The target is a nitroreductase family protein from Ketogulonicigenium, possibly a single domain of it, and the binder is an 87-residue minibinder.

Target sequence: MKKTAVTASPILPVLAERWSPRAFNSAALPLSRIASALEAGRWAPSASNRQPWRIYAASKSDSPEGFAKLLSFLVPFNATWAAEASILIIGAAQIENDEGKPQPGALYDLGLYMGNFATQIAADGLYLHQMTGIDVDAATTGLDMPAGWQAVFAGAIGEFGDIAALPEKLAAREVEPRSRKPLSEIFFPQ

Starting binder: SSDDSPDEVVKRFRKNKELKGEQEKVIRKLFKKKYPNIDEEEVELFIDMLRDVDENPTPGEIRLIENFKNLLEKDPEFKKDLAEALK

Predicted complex (target, then binder):
Amino acid sequence: MKKTAVTASPILPVLAERWSPRAFNSAALPLSRIASALEAGRWAPSASNRQPWRIYAASKSDSPEGFAKLLSFLVPFNATWAAEASILIIGAAQIENDEGKPQPGALYDLGLYMGNFATQIAADGLYLHQMTGIDVDAATTGLDMPAGWQAVFAGAIGEFGDIAALPEKLAAREVEPRSRKPLSEIFFPQ
Amino acid sequence: SSDDSPDEVVKRFRKNKELKGEQEKVIRKLFKKKYPNIDEEEVELFIDMLRDVDENPTPGEIRLIENFKNLLEKDPEFKKDLAEALK
Repeated sequence: MKKTAVTASPILPVLAERWSPRAFNSAALPLSRIASALEAGRWAPSASNRQPWRIYAASKSDSPEGFAKLLSFLVPFNATWAAEASILIIGAAQIENDEGKPQPGALYDLGLYMGNFATQIAADGLYLHQMTGIDVDAATTGLDMPAGWQAVFAGAIGEFGDIAALPEKLAAREVEPRSRKPLSEIFFPQ
Repeated sequence: SSDDSPDEVVKRFRKNKELKGEQEKVIRKLFKKKYPNIDEEEVELFIDMLRDVDENPTPGEIRLIENFKNLLEKDPEFKKDLAEALK
């Protein structure tokens, strides 16, 4: 299903075409299908080149137990639909530096990573839905993250599936038109 | 003895189409306490999805209910607080 944005100015086609469905078809996809997206994220900029990001991933077909582990970190609402994804990821940030001091810029840097990652997923013909509805402590502990690191989000990746399999409220949201605020609410020339 | 089953808690959501006002605020606080980093909009959507399930659930709604029951089974204190708030 295509939900191409109607843009105010020309942009790269992949940026207009990318969207975040919840309906996945459980296609058997190996982790190698996200190799380019991981590399695209790796070349994102970061403050002082700190690269304060980690991606934990499992393919359902390659590692059913690994997939089930990542799925267990999602709140039940999200686990309901994300169970049908082909690949799950947990993204983490280094929120404290090696001296134990807060690094609030780490979340911004992870966002830059995921901007590149998400664009590349769409360029590769796949779909990604990111969510913050996770048990942060369970994911951080369960993945044995080092001191100063914390789980931030989960991502569901796969091929577009059957909307009718979703809970009715989510199925209705799946077909809603995409919208954004006007540029006048975002862009303030000085 | 005062503990409701997960099935009973789910029934209170599904029959409570008028879950609003102060009762809903208490329930939202319970979800935020359990999941401190969850988005407020996601909590609202989750509550709405549980209320919206009726006598003919879709396959996704059946799975939603099962996942919620499993959550309640694993966290008896959350179940107890939620059951009380739904009275």

The site on the target includes a stretch from Val75 to Glu84, a patch from Thr132 to Val136, a segment from Ala164 to Arg173, and Arg22. The binder faces it mainly with its third and fourth helices and nearby loops. All structures and effects here are computer predictions assessed at the interface, not measurements. Each variant is built on the best design so far, the current lead, and compared with it.

Q: Binder Asp39, in a loop, only grazes target Thr132. In which direction does D39N push predicted binding?

A: Nowhere much, so the starting design remains the lead. Asn39 grazes Thr132 just as lightly. Binder Asn37 gains a hydrogen bond to that threonine and binder Glu41 a salt bridge to target Arg22, without a net benefit. The charge at position 39 seems dispensable.

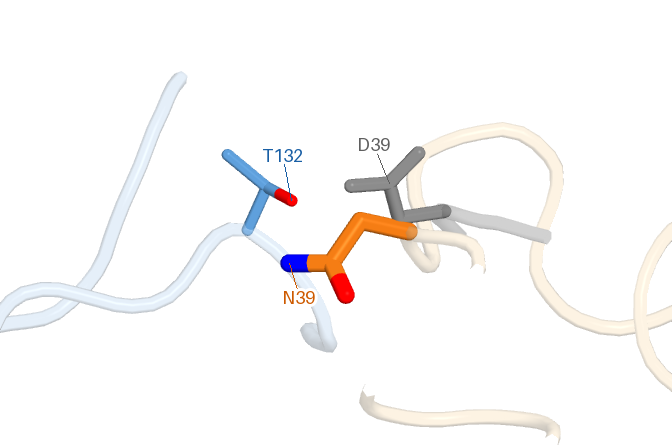
D39N beside target Thr132, with the old side chain gray, the new one orange and target residues blue. The close-ups each come from a single predicted structure, whose polar contacts are dashed; the text goes by what most predictions agree on, which may be fewer bonds.

Q: Binder Glu61, in helix 4, rests on target Pro167 and hydrogen-bonds to the backbone of target Glu168, close to that residue's negative charge. With E61D, would you expect a stronger or weaker binder?

A: Stronger, by prediction, and E61D is carried forward. Asp61 has the same contacts, like charge included, while binder Glu41 loses its salt bridge to target Arg173. The contacts don't explain the gain, though a shorter side chain may hold the hydrogen bond with less floppiness.

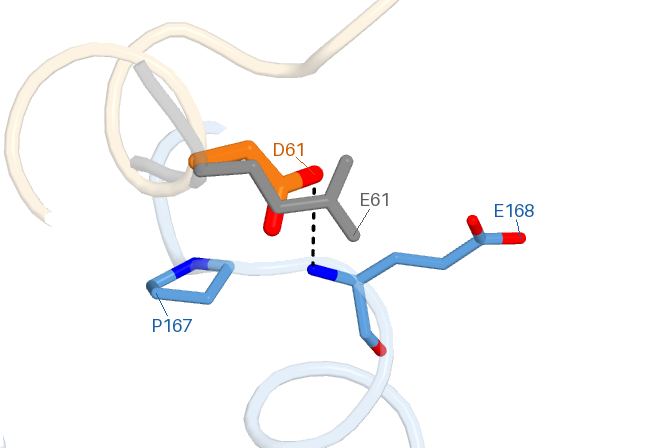
E61D with target Pro167 and Glu168.

Q: Binder Ile38, in a loop, makes only slight contact with target Val75 in the current lead. Is my colleague right that the I38F variant would bind more poorly?

A: No, it is predicted to bind more strongly, and it becomes the lead. Phe38 nestles against target Val75, Phe77 and Gly133, probably filling a nonpolar space that isoleucine could not span. Nearby, the backbone of binder Asn37 gains a hydrogen bond to target Thr132, and binder Glu42 forms a salt bridge with target Arg22.

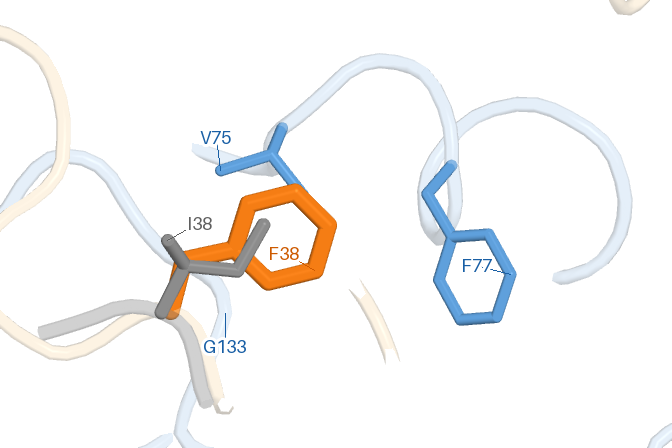
I38F with target Val75, Phe77 and Gly133.

Q: Besides those links, binder Glu42 in helix 3 touches target Phe77, and binder Leu71 in helix 4 lies against target Pro76. Does N37L+E42W+L71V improve predicted recognition of the target?

A: No, it worsens sharply. Leu37 loses the hydrogen bond and only skims target Thr132, Ile134 and Val136. Trp42 still meets Phe77 but cannot form the salt bridge, while Val71 keeps its contact with Pro76. The lost polar links are plausible causes, but no single substitution can be blamed.

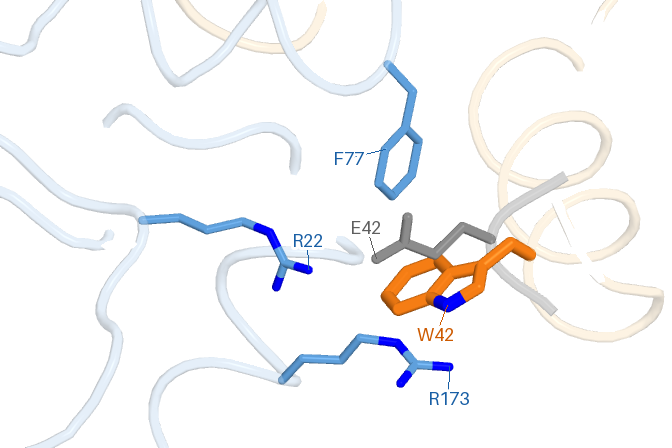
E42W with target Arg22, Phe77 and Arg173.

Q: Binder Glu42 pairs with target Arg22 and leans on target Phe77. Which way does E42Q alone move predicted binding?

A: Downward. Gln42 has no lasting contact with the target, and binder Glu41 regaining its salt bridge to target Arg173 does not make up the difference. Glutamine is nearly the shape of glutamate but neutral, so the charge is probably what holds this side chain against Arg22.

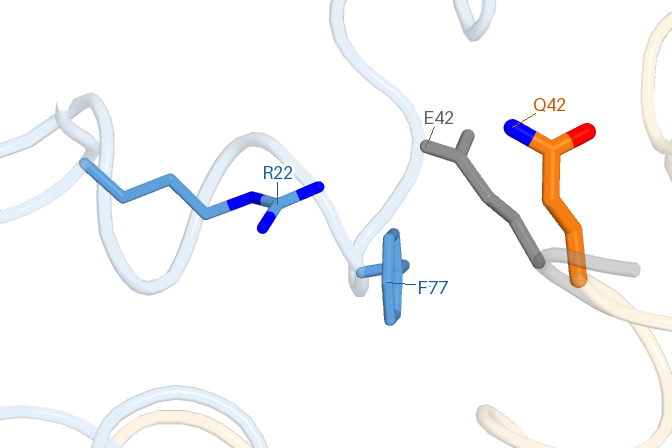
E42Q with target Arg22 and Phe77.

Q: Binder Asp52 forms a salt bridge with target Lys169, binder Pro59 brushes target Ala164 and Ala165, and binder Asp61 sits against target Pro167 and the backbone of Glu168. Would D52Y+P59L+D61N give a stronger or weaker binder?

A: A much weaker one, the prediction says. Tyr52 touches Lys169 without the charge pairing, and Leu59 only brushes Ala165. Asn61 keeps the hydrogen bond and removes the like charge, but loses contact with Pro167. Replacing proline may also disturb the start of helix 4, although these effects cannot be separated.

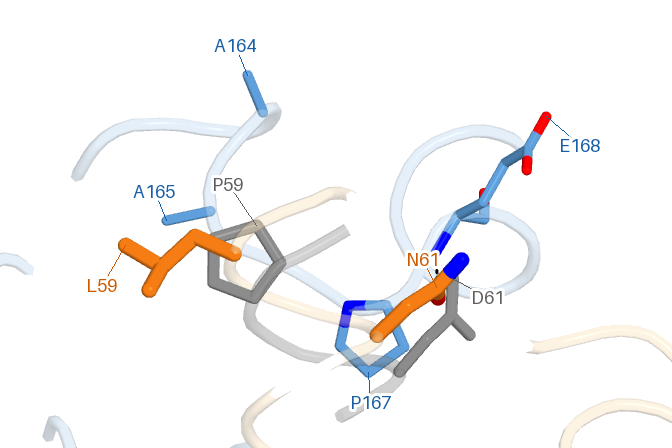
D61N and P59L with target Ala164, Ala165, Pro167 and Glu168.

Q: Binder Leu64, in helix 4, lies against target Thr80. My colleague expects L64A to bind more poorly than the current lead. Is that so?

A: Yes, the prediction agrees. Ala64 still touches Thr80, but the binder loses its Tyr35 contact with target Asp135, its Asn37 hydrogen bond to target Thr132 and its Glu42 salt bridge to target Arg22. Leucine's bulk may help seat the whole binder, so that trimming it loosens distant contacts.

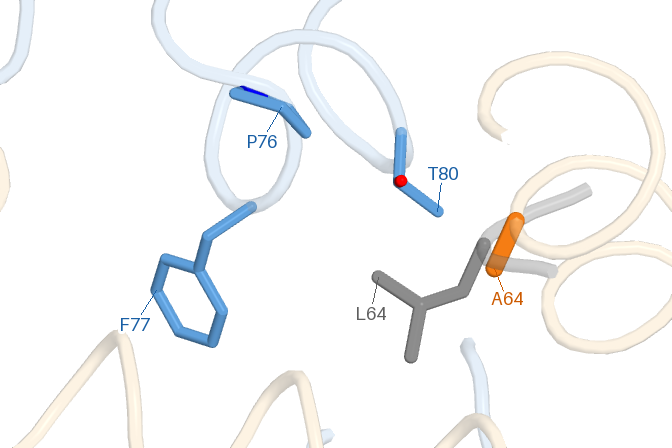
L64A with target Pro76, Phe77 and Thr80.

Q: In the current lead, binder Asp39 has no persistent contact with the target. Is D39E expected to improve recognition?

A: No, predicted recognition worsens. Glu39 finds no partner either, while binder Tyr35, Asn37 and Asn67 lose their links to target Asp135, Thr132 and Pro76, respectively. Asparagine was tolerated here earlier and is about the size of aspartate, so the extra length may unsettle the loop.

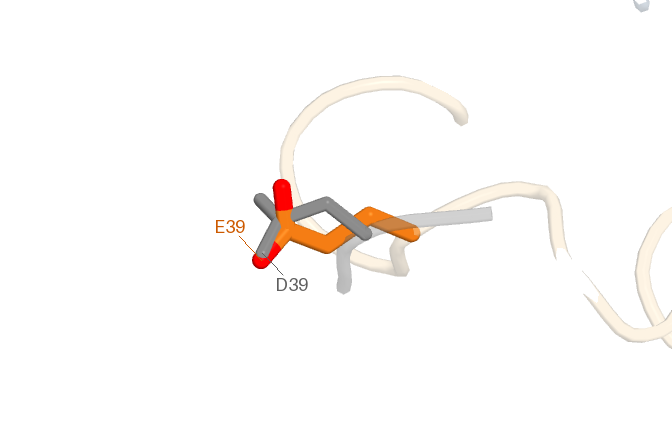
D39E, with no target residue near enough to draw.

Q: Binder Glu77, in helix 5, makes no regular contact with the target. In which direction does E77D push computed binding?

A: It stays about level, and the lead is unchanged. Asp77 keeps the charge and likewise has no target partner, so the interface probably has little to respond to.

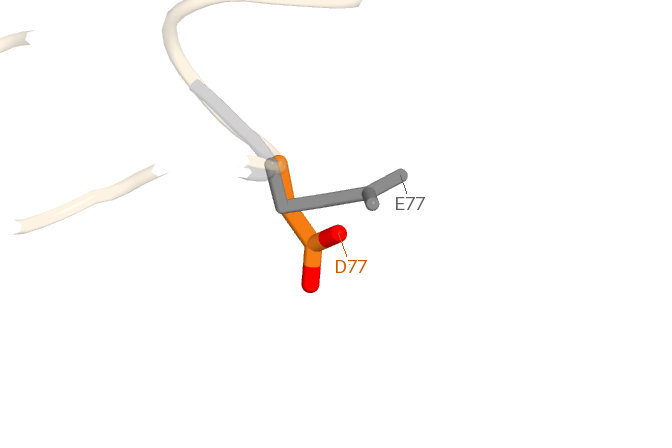
E77D, with no target residue within drawing range.

Q: Binder Phe38 fits against target Val75, Phe77 and Gly133. Would you call the F38A variant a stronger or weaker binder?

A: Far weaker, as modelled. Ala38 makes only glancing contact with target Thr132 and Gly133, and the salt bridge from binder Glu42 to target Arg22 disappears. Alanine, isoleucine and phenylalanine together suggest that this spot rewards a side chain big enough to reach Phe77.

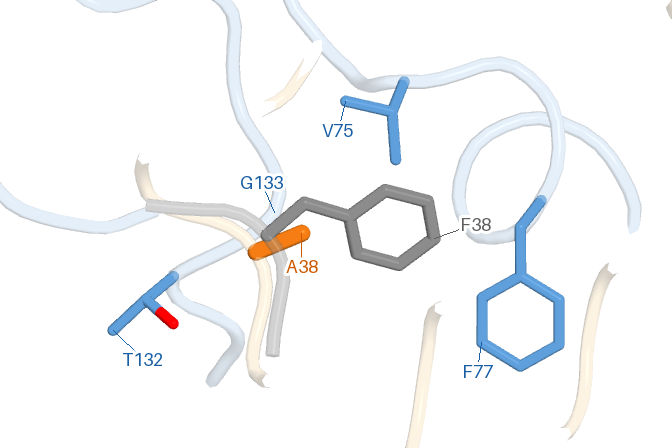
F38A with target Val75, Phe77, Thr132 and Gly133.

Q: Binder Leu45, in helix 3, sits among target Phe77, Lys169 and Arg173. Is it true, as my colleague thinks, that L45F would bind more poorly?

A: Yes, binding is predicted to weaken. Phe45 keeps those neighbors and adds target Leu170, but the links from binder Tyr35, Asn37 and Glu42 to target Asp135, Thr132 and Arg22 are lost. The ring may be too bulky for a space that leucine already fills, nudging the binder out of position.

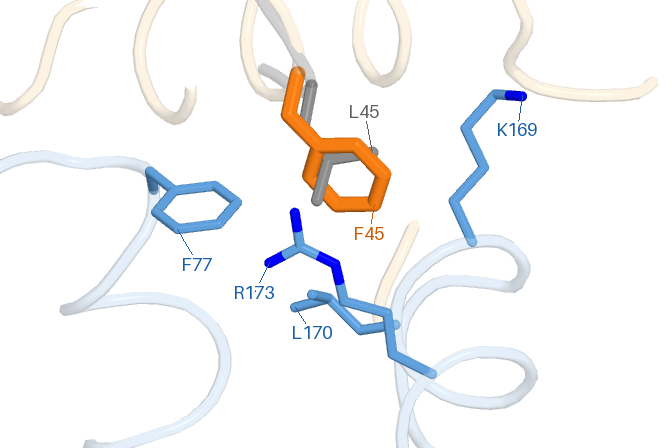
L45F with target Phe77, Lys169, Leu170 and Arg173.

Q: Binder Asn67, in helix 4, touches target Pro76 and hydrogen-bonds to target Thr80. Does N67W confer better predicted recognition?

A: No, it becomes much worse. Trp67 spreads across target Leu71, Pro76, Ala79 and Thr80 but gives up the hydrogen bond, and the same links from binder Tyr35, Asn37 and Glu42 vanish. A compact polar side chain seems to suit the threonine's hydroxyl better than a broad ring.

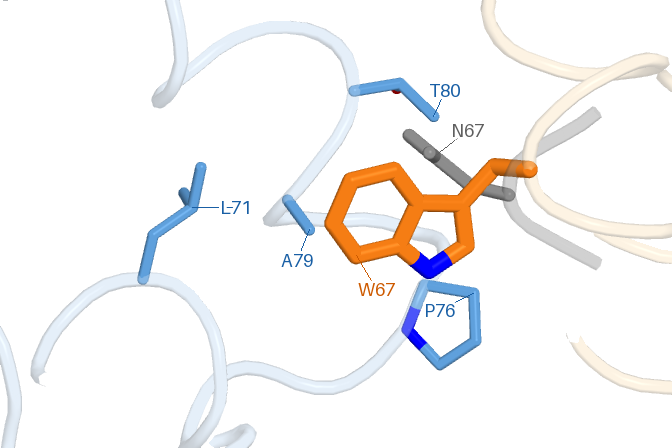
N67W with target Leu71, Pro76, Ala79 and Thr80.

Q: Binder Glu24 in helix 2, and binder Glu77 and Leu82 in helix 5, all lack stable contact with the target. Where does E24K+E77D+L82F push predicted binding?

A: Upward, and all three substitutions enter the lead. None of the new residues engages the target, so contacts offer no explanation. E77D alone made little difference, which points toward the other two or the combination, perhaps acting through the binder's own fold or overall charge.

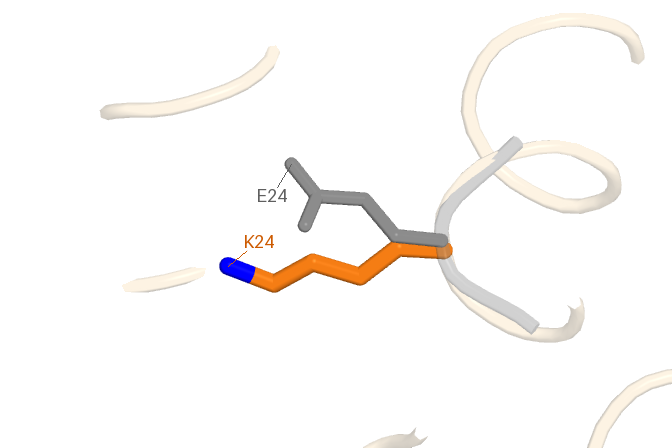
E24K, with no target residue close enough to show.

Q: Binder Phe46, in helix 3, presses against target Pro76 and Phe77. If F46V were made, would the binder be stronger or weaker?

A: Much weaker, by prediction. Val46 still touches Phe77 but no longer reaches Pro76, and binder Asn37 loses its hydrogen bond to target Thr132. Valine probably leaves a gap where the ring covered both nonpolar residues, and its branched shape is also less suited to a helix.

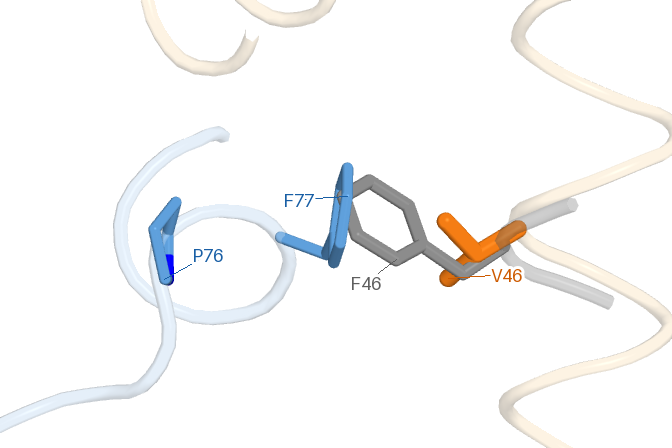
F46V with target Pro76 and Phe77.

Q: Binder Asp52, in helix 3, lies along target Lys169 and pairs with its charge. My colleague suspects that D52E would bind more poorly. Do you agree?

A: No, predicted binding is comparable, and the lead keeps Asp52. Glu52 preserves both the packing and the salt bridge. Lysine is long and flexible, so it can presumably meet an acid of either length.

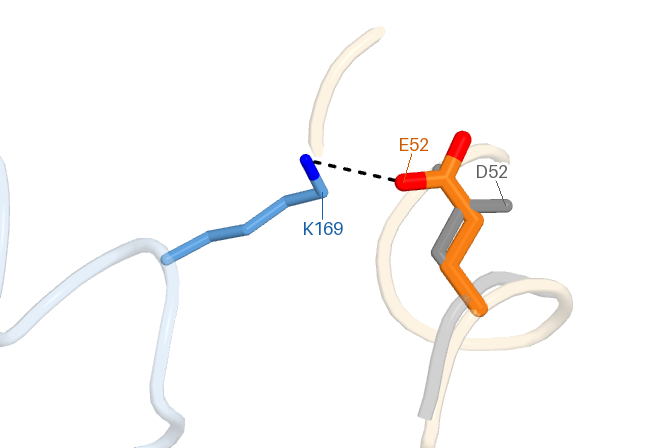
D52E with target Lys169.

Q: Binder Asp48, one helical turn away, is only lightly in touch with target Lys169. Does D48E improve recognition in the model?

A: No, predicted recognition is about the same, and the substitution is not kept. Glu48 settles more fully against Lys169 but forms no salt bridge. With binder Asp52 already pairing with that lysine, a little more packing may be worth little.

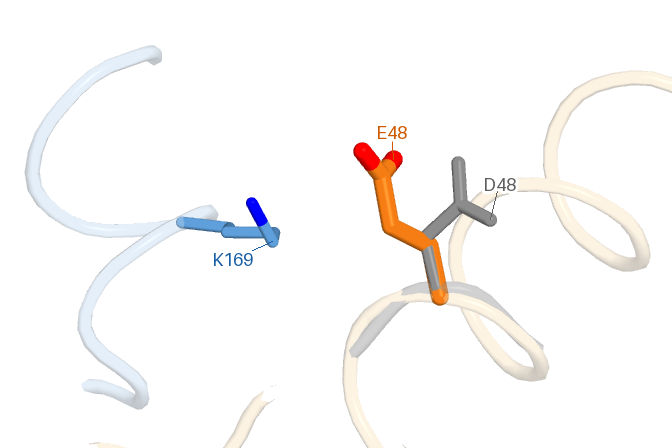
D48E with target Lys169.

Q: Binder Asp61 contacts target Pro167 and hydrogen-bonds to the backbone of target Glu168, despite their like charges. In which direction does D61V push predicted binding?

A: Downward. Val61 stays against Pro167 and removes the like charge, but its side chain cannot hydrogen-bond. Binder Thr58 and Gly60 also lose their hydrogen bonds to the backbone of target Leu166 and Ala165. Keeping this network intact appears to matter more than relieving the repulsion.

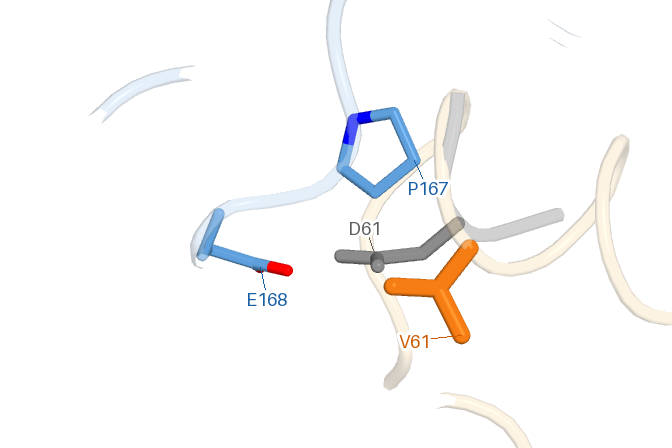
D61V with target Pro167 and Glu168.

Q: Binder Asp3, Ser5 and Asp39 are loop residues with no consistent target contact. Would D3N+S5T+D39E make a stronger or weaker binder?

A: Weaker, in the prediction, so the lead stands. Asn3 and Thr5 remain uninvolved. Glu39 now hydrogen-bonds to target Thr132, but binder Asn37 loses its own bond there, and binder Asn67 and Leu71 slip off target Pro76. D39E was also unfavorable alone, making it the likeliest cause.

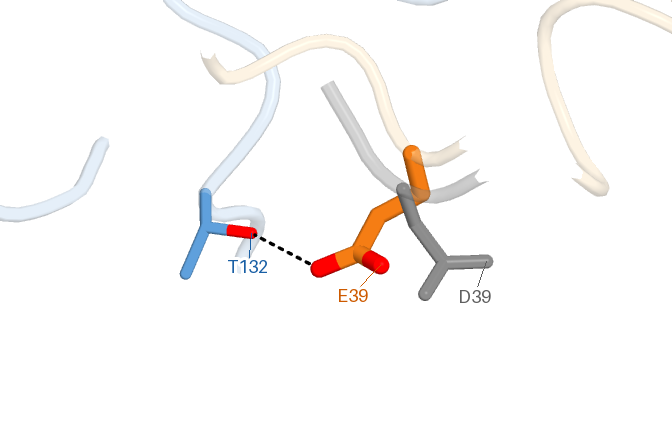
D39E with target Thr132.

The best design overall carries E24K+I38F+E61D+E77D+L82F. It is predicted to bind far better than the starting design, and its modelled interface is a confident one.

Final binder: SSDDSPDEVVKRFRKNKELKGEQKKVIRKLFKKKYPNFDEEEVELFIDMLRDVDENPTPGDIRLIENFKNLLEKDPDFKKDFAEALK

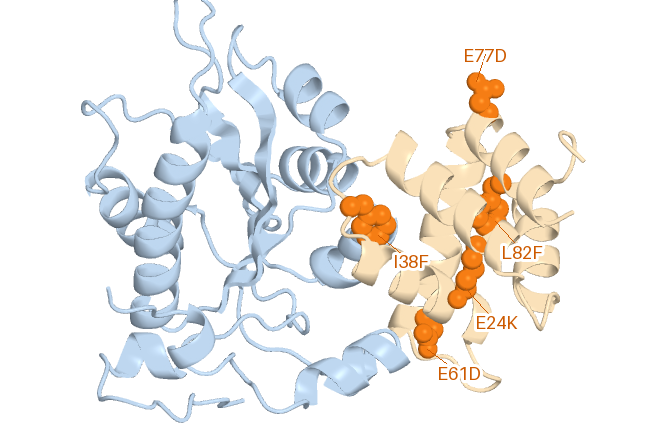
The final complex, with the target pale blue, the binder pale orange and side chains that differ from the start as orange spheres.

So what does this target want? The predictions favor close nonpolar cover of its Val75, Pro76 and Phe77. On the binder, that means aromatic rings at positions 38 and 46, with leucine preferred to phenylalanine at 45 and to alanine at 64. Binder Tyr35, Met49 and Leu71 complete this surface, though none was tested alone.

Around that core, the predictions favor well-placed polar groups: glutamate at binder position 42 for target Arg22, either acid at 52 for target Lys169, and asparagine at 67 for target Thr80. Aspartate does best at binder position 61, where it joins Thr58 and Gly60 in gripping the target backbone from Ala165 to Glu168.

They disfavor shrinking the binder's nonpolar anchors, forcing rings into positions 45 or 67, lengthening Asp39, and giving up the charge at 42 or the hydrogen bond at 61. Touching more of the target is not enough, since a larger side chain can gain neighbors while contacts elsewhere fall away.